Reshaping a minibinder against a Mycobacteriales toxin

The target is a toxin from the bacterial order Mycobacteriales, or possibly one domain of it.

Target sequence: MASTKVSLKTHFTPDEAWARASDLSRFGEWLTLHDGWRGELPAEIAEGAVVTSVVSVKGMRNRIEWRVTEYAAPRRVALSGEGVGGTKVSLALEIGSAGNGSTVELDVDFTGPLVAGPIGFGVSRALKGDIKKSLERFDKLS

The site takes in a strand region around Lys58 to Asn62, the nearby Val84 and Gly85, and a loop at Pro113 to Val115 that leads into a helix carrying Pro118, Ile119, Phe121, Val123 and Arg125. The 71-residue binder faced it with its first two helices and the loop between them.

Starting binder: SALVERVIRDARRTLRRYREEPGIELPSDPARRAQFLWELFAPYYFERGEFSPAEKREVRRRLRELVRELQ

This is the structural model for those sequences.
């Protein structure tokens, strides 16, 4: 199992942060573990929507078929994914207020045989750094 | 060293398993694959065993050899 939860304050208002965080087409601009979508993205995100992406951690890539499990605009979106080799992933993003800005929290979990033992240990360590960097990039989005 | 041999044995098994999974892609460059194992795989063992500095250097060298062998 590999897991991390990171929160960072951004200069965006909560609405501005939500508009960016819920725009799947912009994931490649900030989310470092995101290595592209496969197929068309839905015009609007809704609970039950299915999308496919490739996830990369330190160059190890896995194709993930995601389902949106929670969509609570303008505060929270969660996805559950299945990848190759029995890999399961969850990703949850939550927006909160912080003074004149916002907080963005990203919670990512990987499970399955391919992330057990030594590799899972290493992935957990790398994932924290990747998510922290991702949120720093998020704060710099146009 | 029994410690080094265990790391290399387990790394070989891991690489073979990943090669058999068509949707898993490791870095295509052997140097990057070796660095992947050095950064993500080897520390698990270093935290759980008493490796000397010489043994750690040997693990790194052997990981580079292993990825070339399995290329």
């Amino acid at each position: 199992m590999a897991s991390t939860k990171v929160s960072l304050k951004t200069h965006f208002t909560p609405d501005e942060a939500w508009a960016r965080a819920s725009d799947l087409s912009r994931f490649g601009e900030w989310l470092t573990l995101h290595d592209g979508w496969r197929g068309e993205l839905p015009a609007e995100i809704a609970e039950g929507a299915v999308v496919t992406s490739v996830v990369s951690v330190k160059g190890m890539r896995n194709r993930i078929e995601w389902r949106v499990t929670e969509y609570a605009a303008p505060r929270r979106v969660a996805l559950s994914g299945e990848g190759v080799g029995g890999t399961k992933v969850s990703l949850a993003l939550e927006i909160g207020s912080a003074g004149n800005g916002s907080t963005v929290e990203l919670d990512v979990d990987f499970t399955g045989p391919l992330v057990a033992g030594p590799i899972g240990f290493g992935v957990s360590r790398a994932l924290k750094g990747d998510i922290k960097k991702s949120l720093e990039r998020f704060d710099k989005l146009s | 060293s029994a410690l080094v041999e265990r790391v290399i044995r387990d790394a070989r098994r891991t690489l073979r398993r990943y090669r058999e999974e068509p949707g898993i892609e490791l870095p295509s460059d052997p140097a990057r694959r070796a660095q992947f194992l050095w950064e993500l795989f080897a520390p698990y063992y270093f935290e759980r065993g008493e490796f000397s500095p010489a043994e750690k250097r040997e693990v790194r060298r052997r990981l580079r050899e292993l990825v070339r062998e399995l290329q």

All structures and outcomes here came from computational prediction, and none was measured. Each mutant was made from the current lead, the best design up to that point, and compared with it. Mutations were always in the binder; residues named with numbers below 50 are the binder's, and the rest are the target's.

1. I24L improved predicted binding and became the current lead. In the binder's loop, Ile24 had rested against the target's Asn62, Val84 and Leu114; leucine kept Asn62 and Val84 but exchanged Leu114 for Met60. Moving the branch one carbon farther from the backbone may have suited this patch better. Elsewhere, Leu40 reached Val123, and Glu47 formed a salt bridge with Arg125.

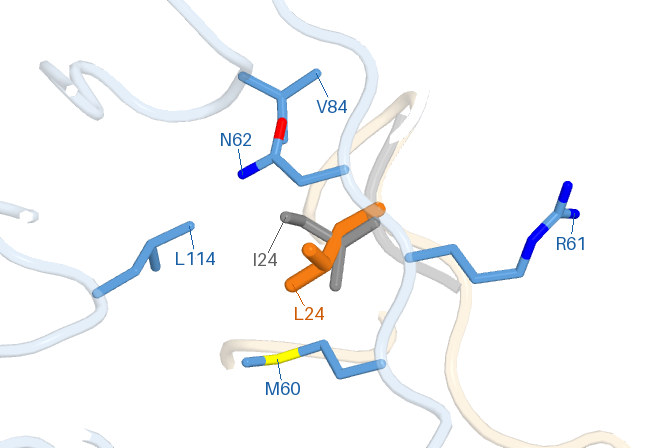
I24L, with the old side chain in gray, the new one in orange, and target residues Met60, Arg61, Asn62, Val84 and Leu114 in blue. Dashes in these pictures mark polar contacts in a single prediction; the description keeps to bonds found in a majority of the models.

2. Y44A weakened predicted binding. Tyr44, in the binder's second helix, lay against the target's Pro118 and Phe121. Alanine still touched both, but a methyl group covers far less surface than an aromatic ring, which probably explained the loss.

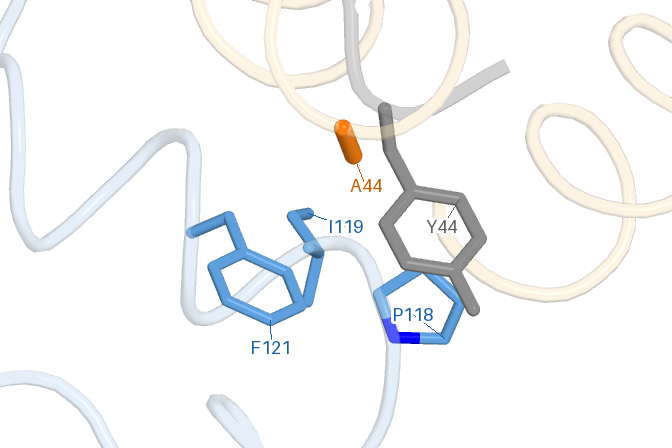
Y44A beside target residues Pro118, Ile119 and Phe121.

3. With E39D, predicted binding was essentially unchanged, and the lead kept its glutamate. Both acids, projecting from the second helix, lay against the target's Lys58 and formed a salt bridge with it. The flexible lysine could apparently meet a carboxylate at either length.

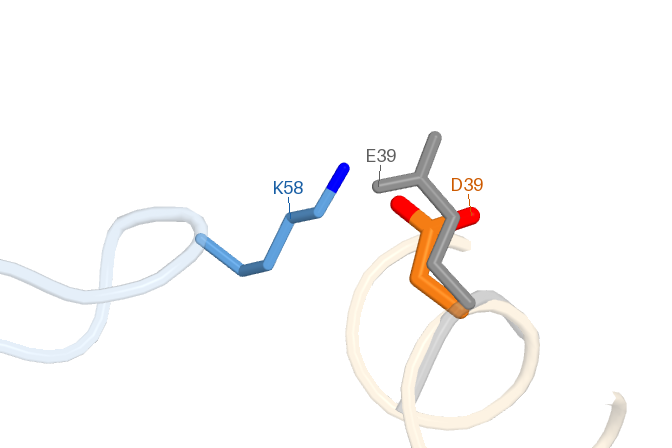
E39D beside the target's Lys58.

4. The L26H mutant was a poorer predicted binder. Leu26, in the loop, sat against the target's Met60, and histidine did too, although a polar ring is probably a less suitable partner for methionine's greasy side chain. Leu40 also lost touch with Val123.

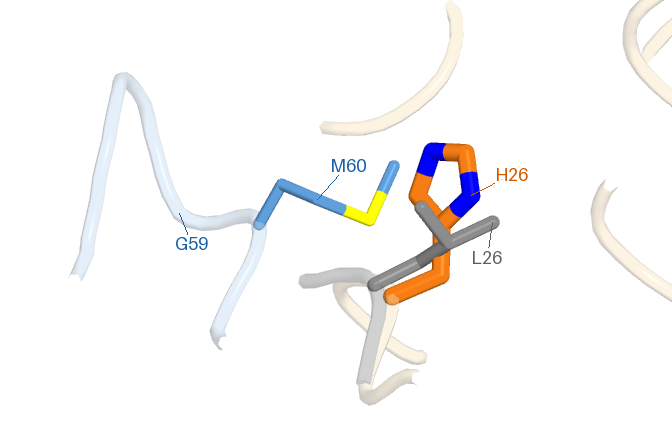
L26H near target residues Gly59 and Met60.

5. E39D and F41I together came out ahead in the prediction, and both were carried into the new lead. Asp39 kept the salt bridge to the target's Lys58. In the same helix, Phe41 had touched Pro118 and Ile119, whereas isoleucine met only Ile119. Leu40 now reached Ile119 too, and Arg17 gained a hydrogen bond to the backbone of Pro113, while Glu47 lost its salt bridge. Since E39D alone had been neutral, F41I was the likelier cause, perhaps because a smaller side chain let its neighbors settle against the target.

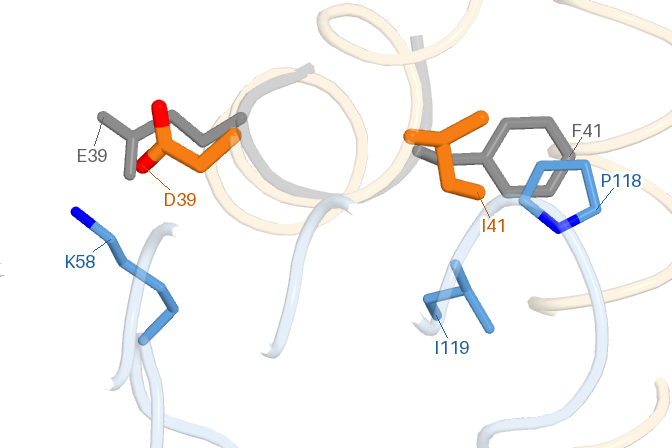
E39D and F41I with target residues Lys58, Pro118 and Ile119.

6. Combining L26K with L40I made predicted binding much weaker. Lysine did not hold the loop's contact with the target's Met60. In the second helix, Ile40 kept Ile119 and Val123 but traded Lys58 for Gly122. The first helix suffered as well: Arg17 and Tyr18 both came away from Leu114, and Tyr18 lost its hydrogen bond there. The damage could not be assigned to either mutation alone.

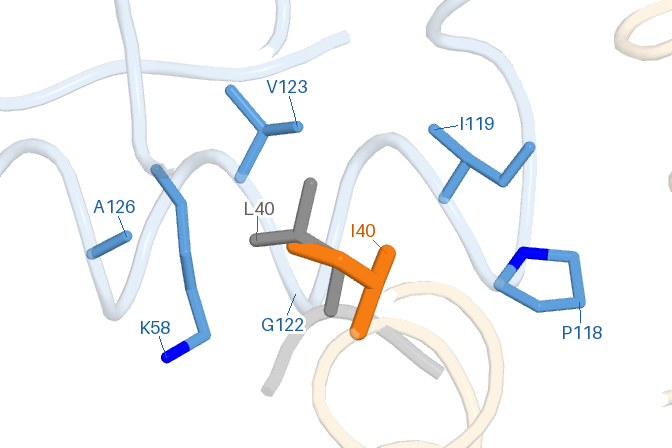
L40I among target residues Lys58, Pro118, Ile119, Gly122, Val123 and Ala126.

7. I41P was computed to be strongly unfavorable. Proline retained the contact with the target's Ile119 and even added Pro118, so lost contact at this position was not the explanation. Proline lacks the backbone NH that a helix uses for hydrogen bonding, and it may have distorted a stretch already close to the binder's own Pro43.

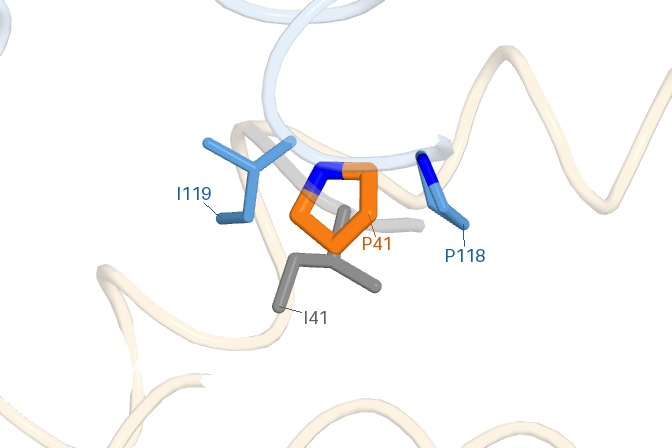
I41P beside target residues Pro118 and Ile119.

8. The G23M and L40I double mutant fell far behind in the prediction. Gly23, in the loop, had only grazed the target's Arg61 and Val84, while methionine lay against Arg63 and Val84. Ile40 kept leucine's partners and added Gly122. However, Tyr18 lost Ile119, and Glu21 no longer nestled against Gly85. Replacing a flexible glycine could have strained the loop, or isoleucine could have fitted the helix badly; this mutant did not separate the two.

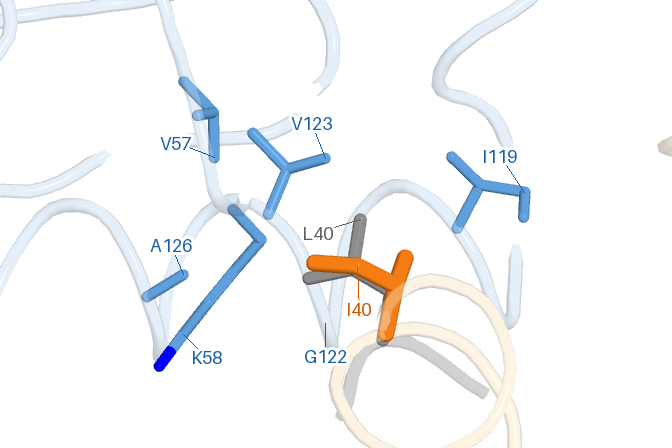
L40I surrounded by target residues Val57, Lys58, Ile119, Gly122, Val123 and Ala126.

9. R48L sharply reduced predicted binding. Arg48, in the second helix, had only brushed the target's Phe121, yet the leucine mutant could not be placed reliably on the target. So slight a contact did not explain so large an effect.

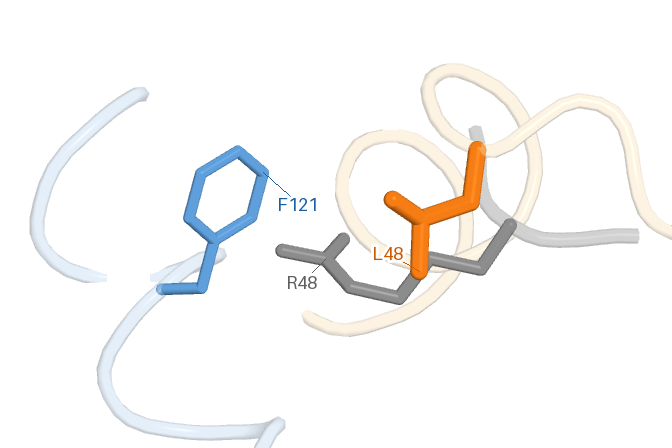
R48L near the target's Phe121.

10. Predicted binding was also far weaker with Y45Q. Tyr45, in the second helix, had rested on the target's Pro118, and with glutamine the binder's position became uncertain. Aromatic faces pair well with proline rings, and a flexible amide was probably a poor substitute.

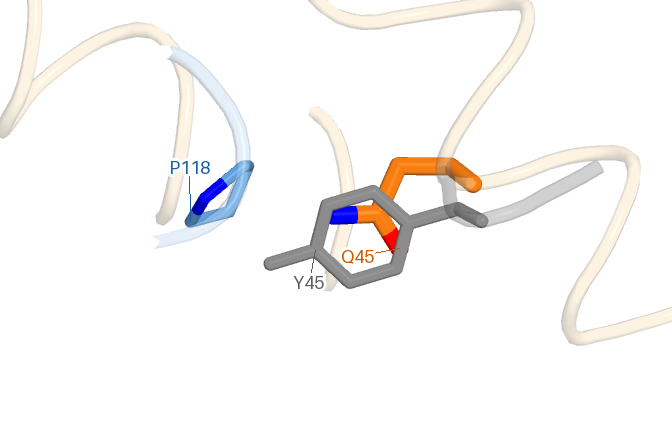
Y45Q near the target's Pro118.

11. Y18I gave a much poorer predicted binder. From the first helix, Tyr18 had touched the target's Met60, Leu114 and Ile119 and hydrogen-bonded to the backbone of Leu114. Isoleucine, shorter and without a hydroxyl, only skimmed Met60. Hydrophobic character was evidently not enough where tyrosine had linked the target's strand, loop and helix.

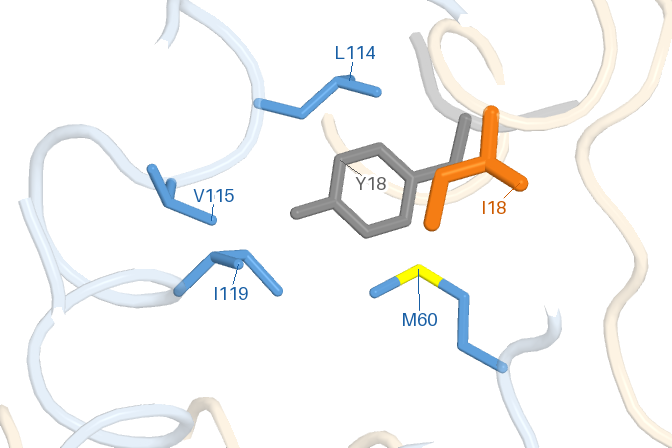
Y18I with target residues Met60, Leu114, Val115 and Ile119.

12. R17N paired with Y44K was computed to be highly unfavorable. Arg17, in the first helix, had lain along the target's Pro113 and Leu114 and hydrogen-bonded to the Pro113 backbone, while Tyr44 had covered Pro118 and Phe121. No dependable arrangement emerged for the mutant. Asparagine may have been too short and lysine ill suited to a nonpolar patch, but their effects were not separated.

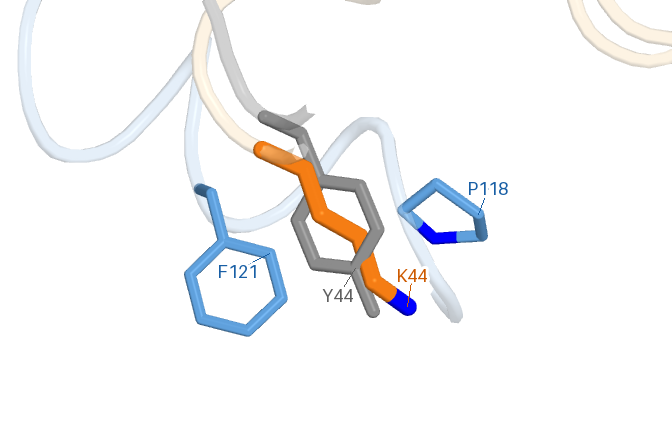
Y44K beside target residues Pro118 and Phe121.

13. I41Y came out behind in the prediction. Like the original phenylalanine, tyrosine touched both Pro118 and Ile119 on the target. Meanwhile, Tyr18 lost Ile119, Leu40 lost Lys58, and Arg17 no longer lay against Pro113. This supported the idea that a large ring at position 41 makes contact at its neighbors' expense.

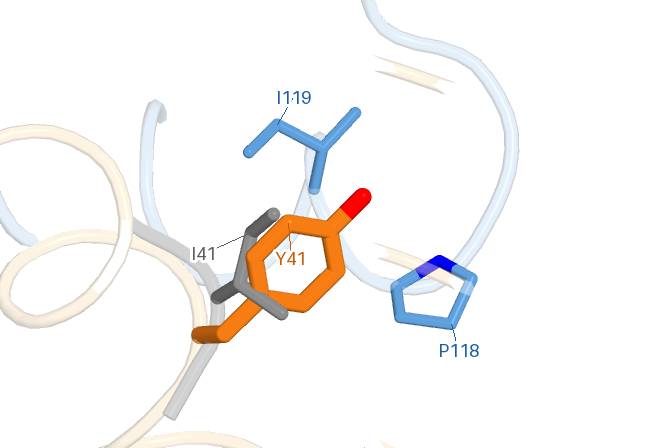
I41Y against target residues Pro118 and Ile119.

14. Predicted binding was reduced by P43A. Pro43 had pressed against the target's Phe121 and Arg125, while alanine made only glancing contact with Arg125. Although alanine usually suits a helix, proline's ring seemed to supply useful surface here. Glu47 regained its salt bridge to Arg125, but that was not enough to compensate.

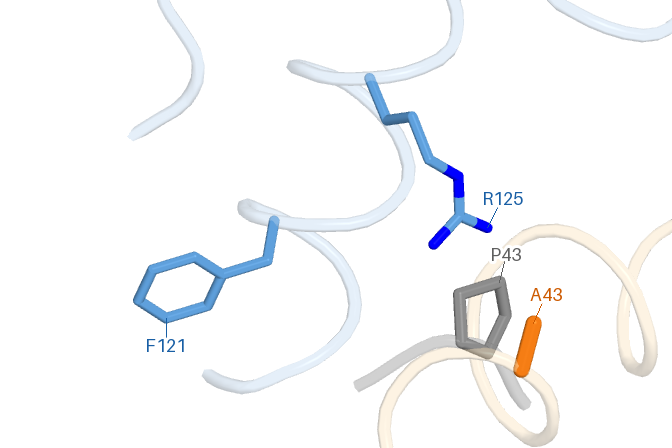
P43A near target residues Phe121 and Arg125.

15. R17E with E47M left predicted binding far weaker. Arg17 had engaged the target's Pro113 and Leu114, and Glu47, in the second helix, had leaned on Phe121. The mutant's placement was too uncertain to read new contacts. Glutamate cannot donate a hydrogen bond to a backbone carbonyl as arginine can, which was a plausible cause, though E47M may also have contributed.

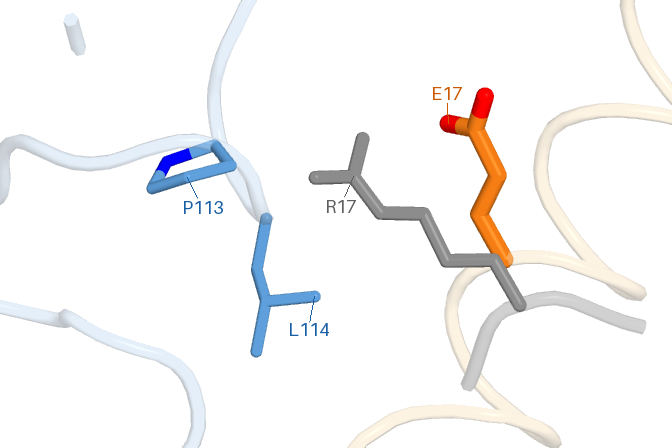
R17E, overlaid on the earlier design's pose, with target residues Pro113 and Leu114.

16. R48M was a far poorer predicted binder. As with leucine, the model found no convincing way to dock it, despite arginine's marginal contact with the target's Phe121. Methionine preserves much of arginine's length, so the charged, hydrogen-bonding tip may have been what mattered, possibly within the binder itself.

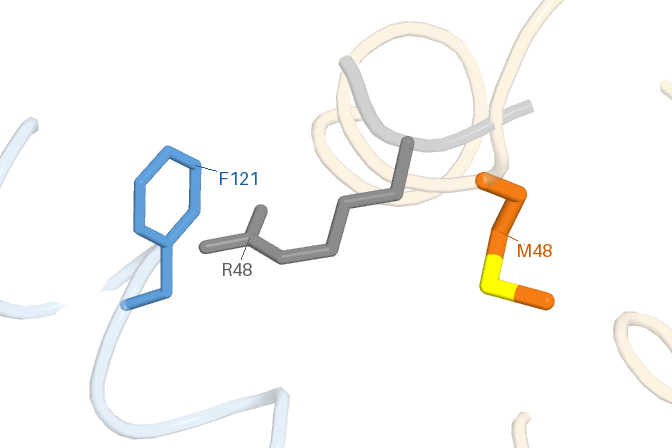
R48M, overlaid on the earlier design's pose, near the target's Phe121.

17. L24I and D39E, both returns to starting residues, weakened predicted binding. Ile24 kept the target's Met60, Asn62 and Val84 and added Leu114, and Glu39 maintained the salt bridge with Lys58. Arg17, though, no longer lay against Pro113. The single mutations tried earlier pointed to position 24 as the likelier cause, despite its added contact.

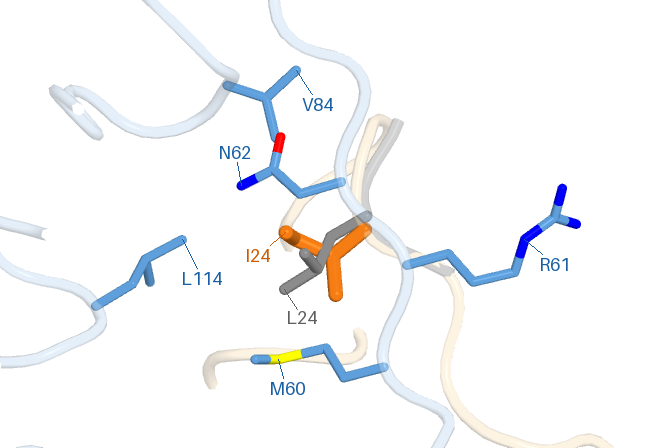
L24I with target residues Met60, Arg61, Asn62, Val84 and Leu114.

18. L24I combined with L40I was computed to be unfavorable. Each isoleucine kept leucine's target partners, with Ile24 adding Leu114 and Ile40 adding Gly122. Yet Tyr18 and Ile41 both lost Ile119, and Arg17 no longer rested on Pro113. Branching next to the backbone may have displaced neighboring side chains, although L40I was never tested alone.

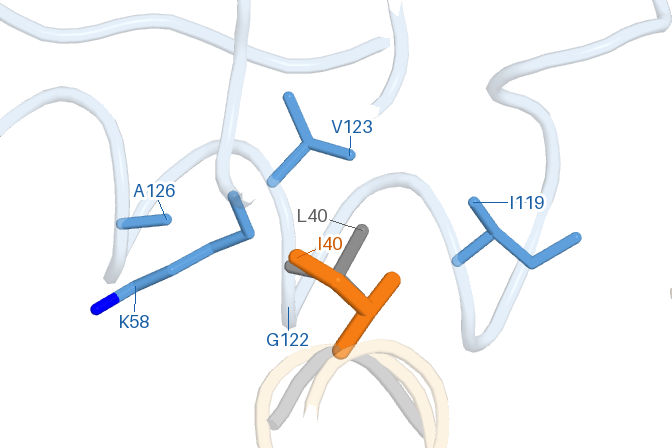
L40I with target residues Lys58, Ile119, Gly122, Val123 and Ala126.

The best design overall was mutant 5, carrying I24L, E39D and F41I. Its predicted binding was much stronger than the starting binder's, and its interface was modelled with confidence.

Final binder: SALVERVIRDARRTLRRYREEPGLELPSDPARRAQFLWDLIAPYYFERGEFSPAEKREVRRRLRELVRELQ

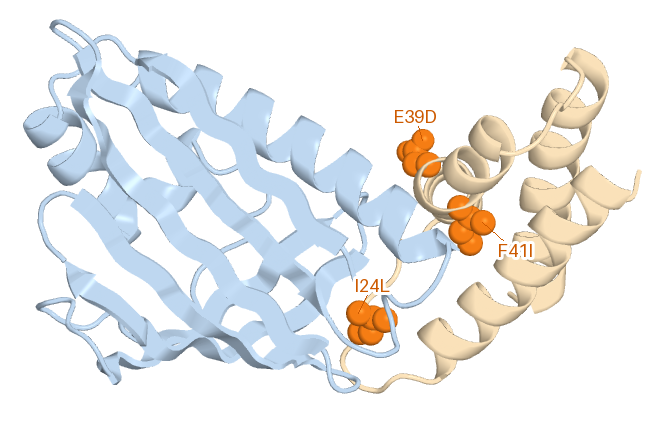
The final complex, with the target in pale blue, the binder in pale orange, and side chains that differ from the start as orange spheres.

For this target, the predictions favor a binder that covers the nonpolar surface around Met60, Leu114 and Ile119 while hydrogen-bonding to exposed backbone. Tyr18 did both jobs, with Arg17 bonding to Pro113 beside it. The binder's loop did best with leucine at 24 and 26, against Met60, while Glu21 and Glu25 bonded to the backbone of Gly85 and Arg61.

Along the second helix, the predictions favor a compact isoleucine at 41 against Ile119, proline at 43 against Phe121 and Arg125, tyrosines at 44 and 45 over Pro118, and arginine at 48. Either acid at 39 served Lys58. Leucine is the safer choice at 40, since every mutant with isoleucine there fell behind, though each had a second mutation.

The changes to avoid, by these predictions, are removing the tyrosine rings at 18, 44 or 45, placing polar residues at 26, putting proline or a large aromatic at 41, and making 48 hydrophobic. An added contact was not a gain in itself: several poorer predicted binders touched new target residues or restored the Glu47 salt bridge to Arg125.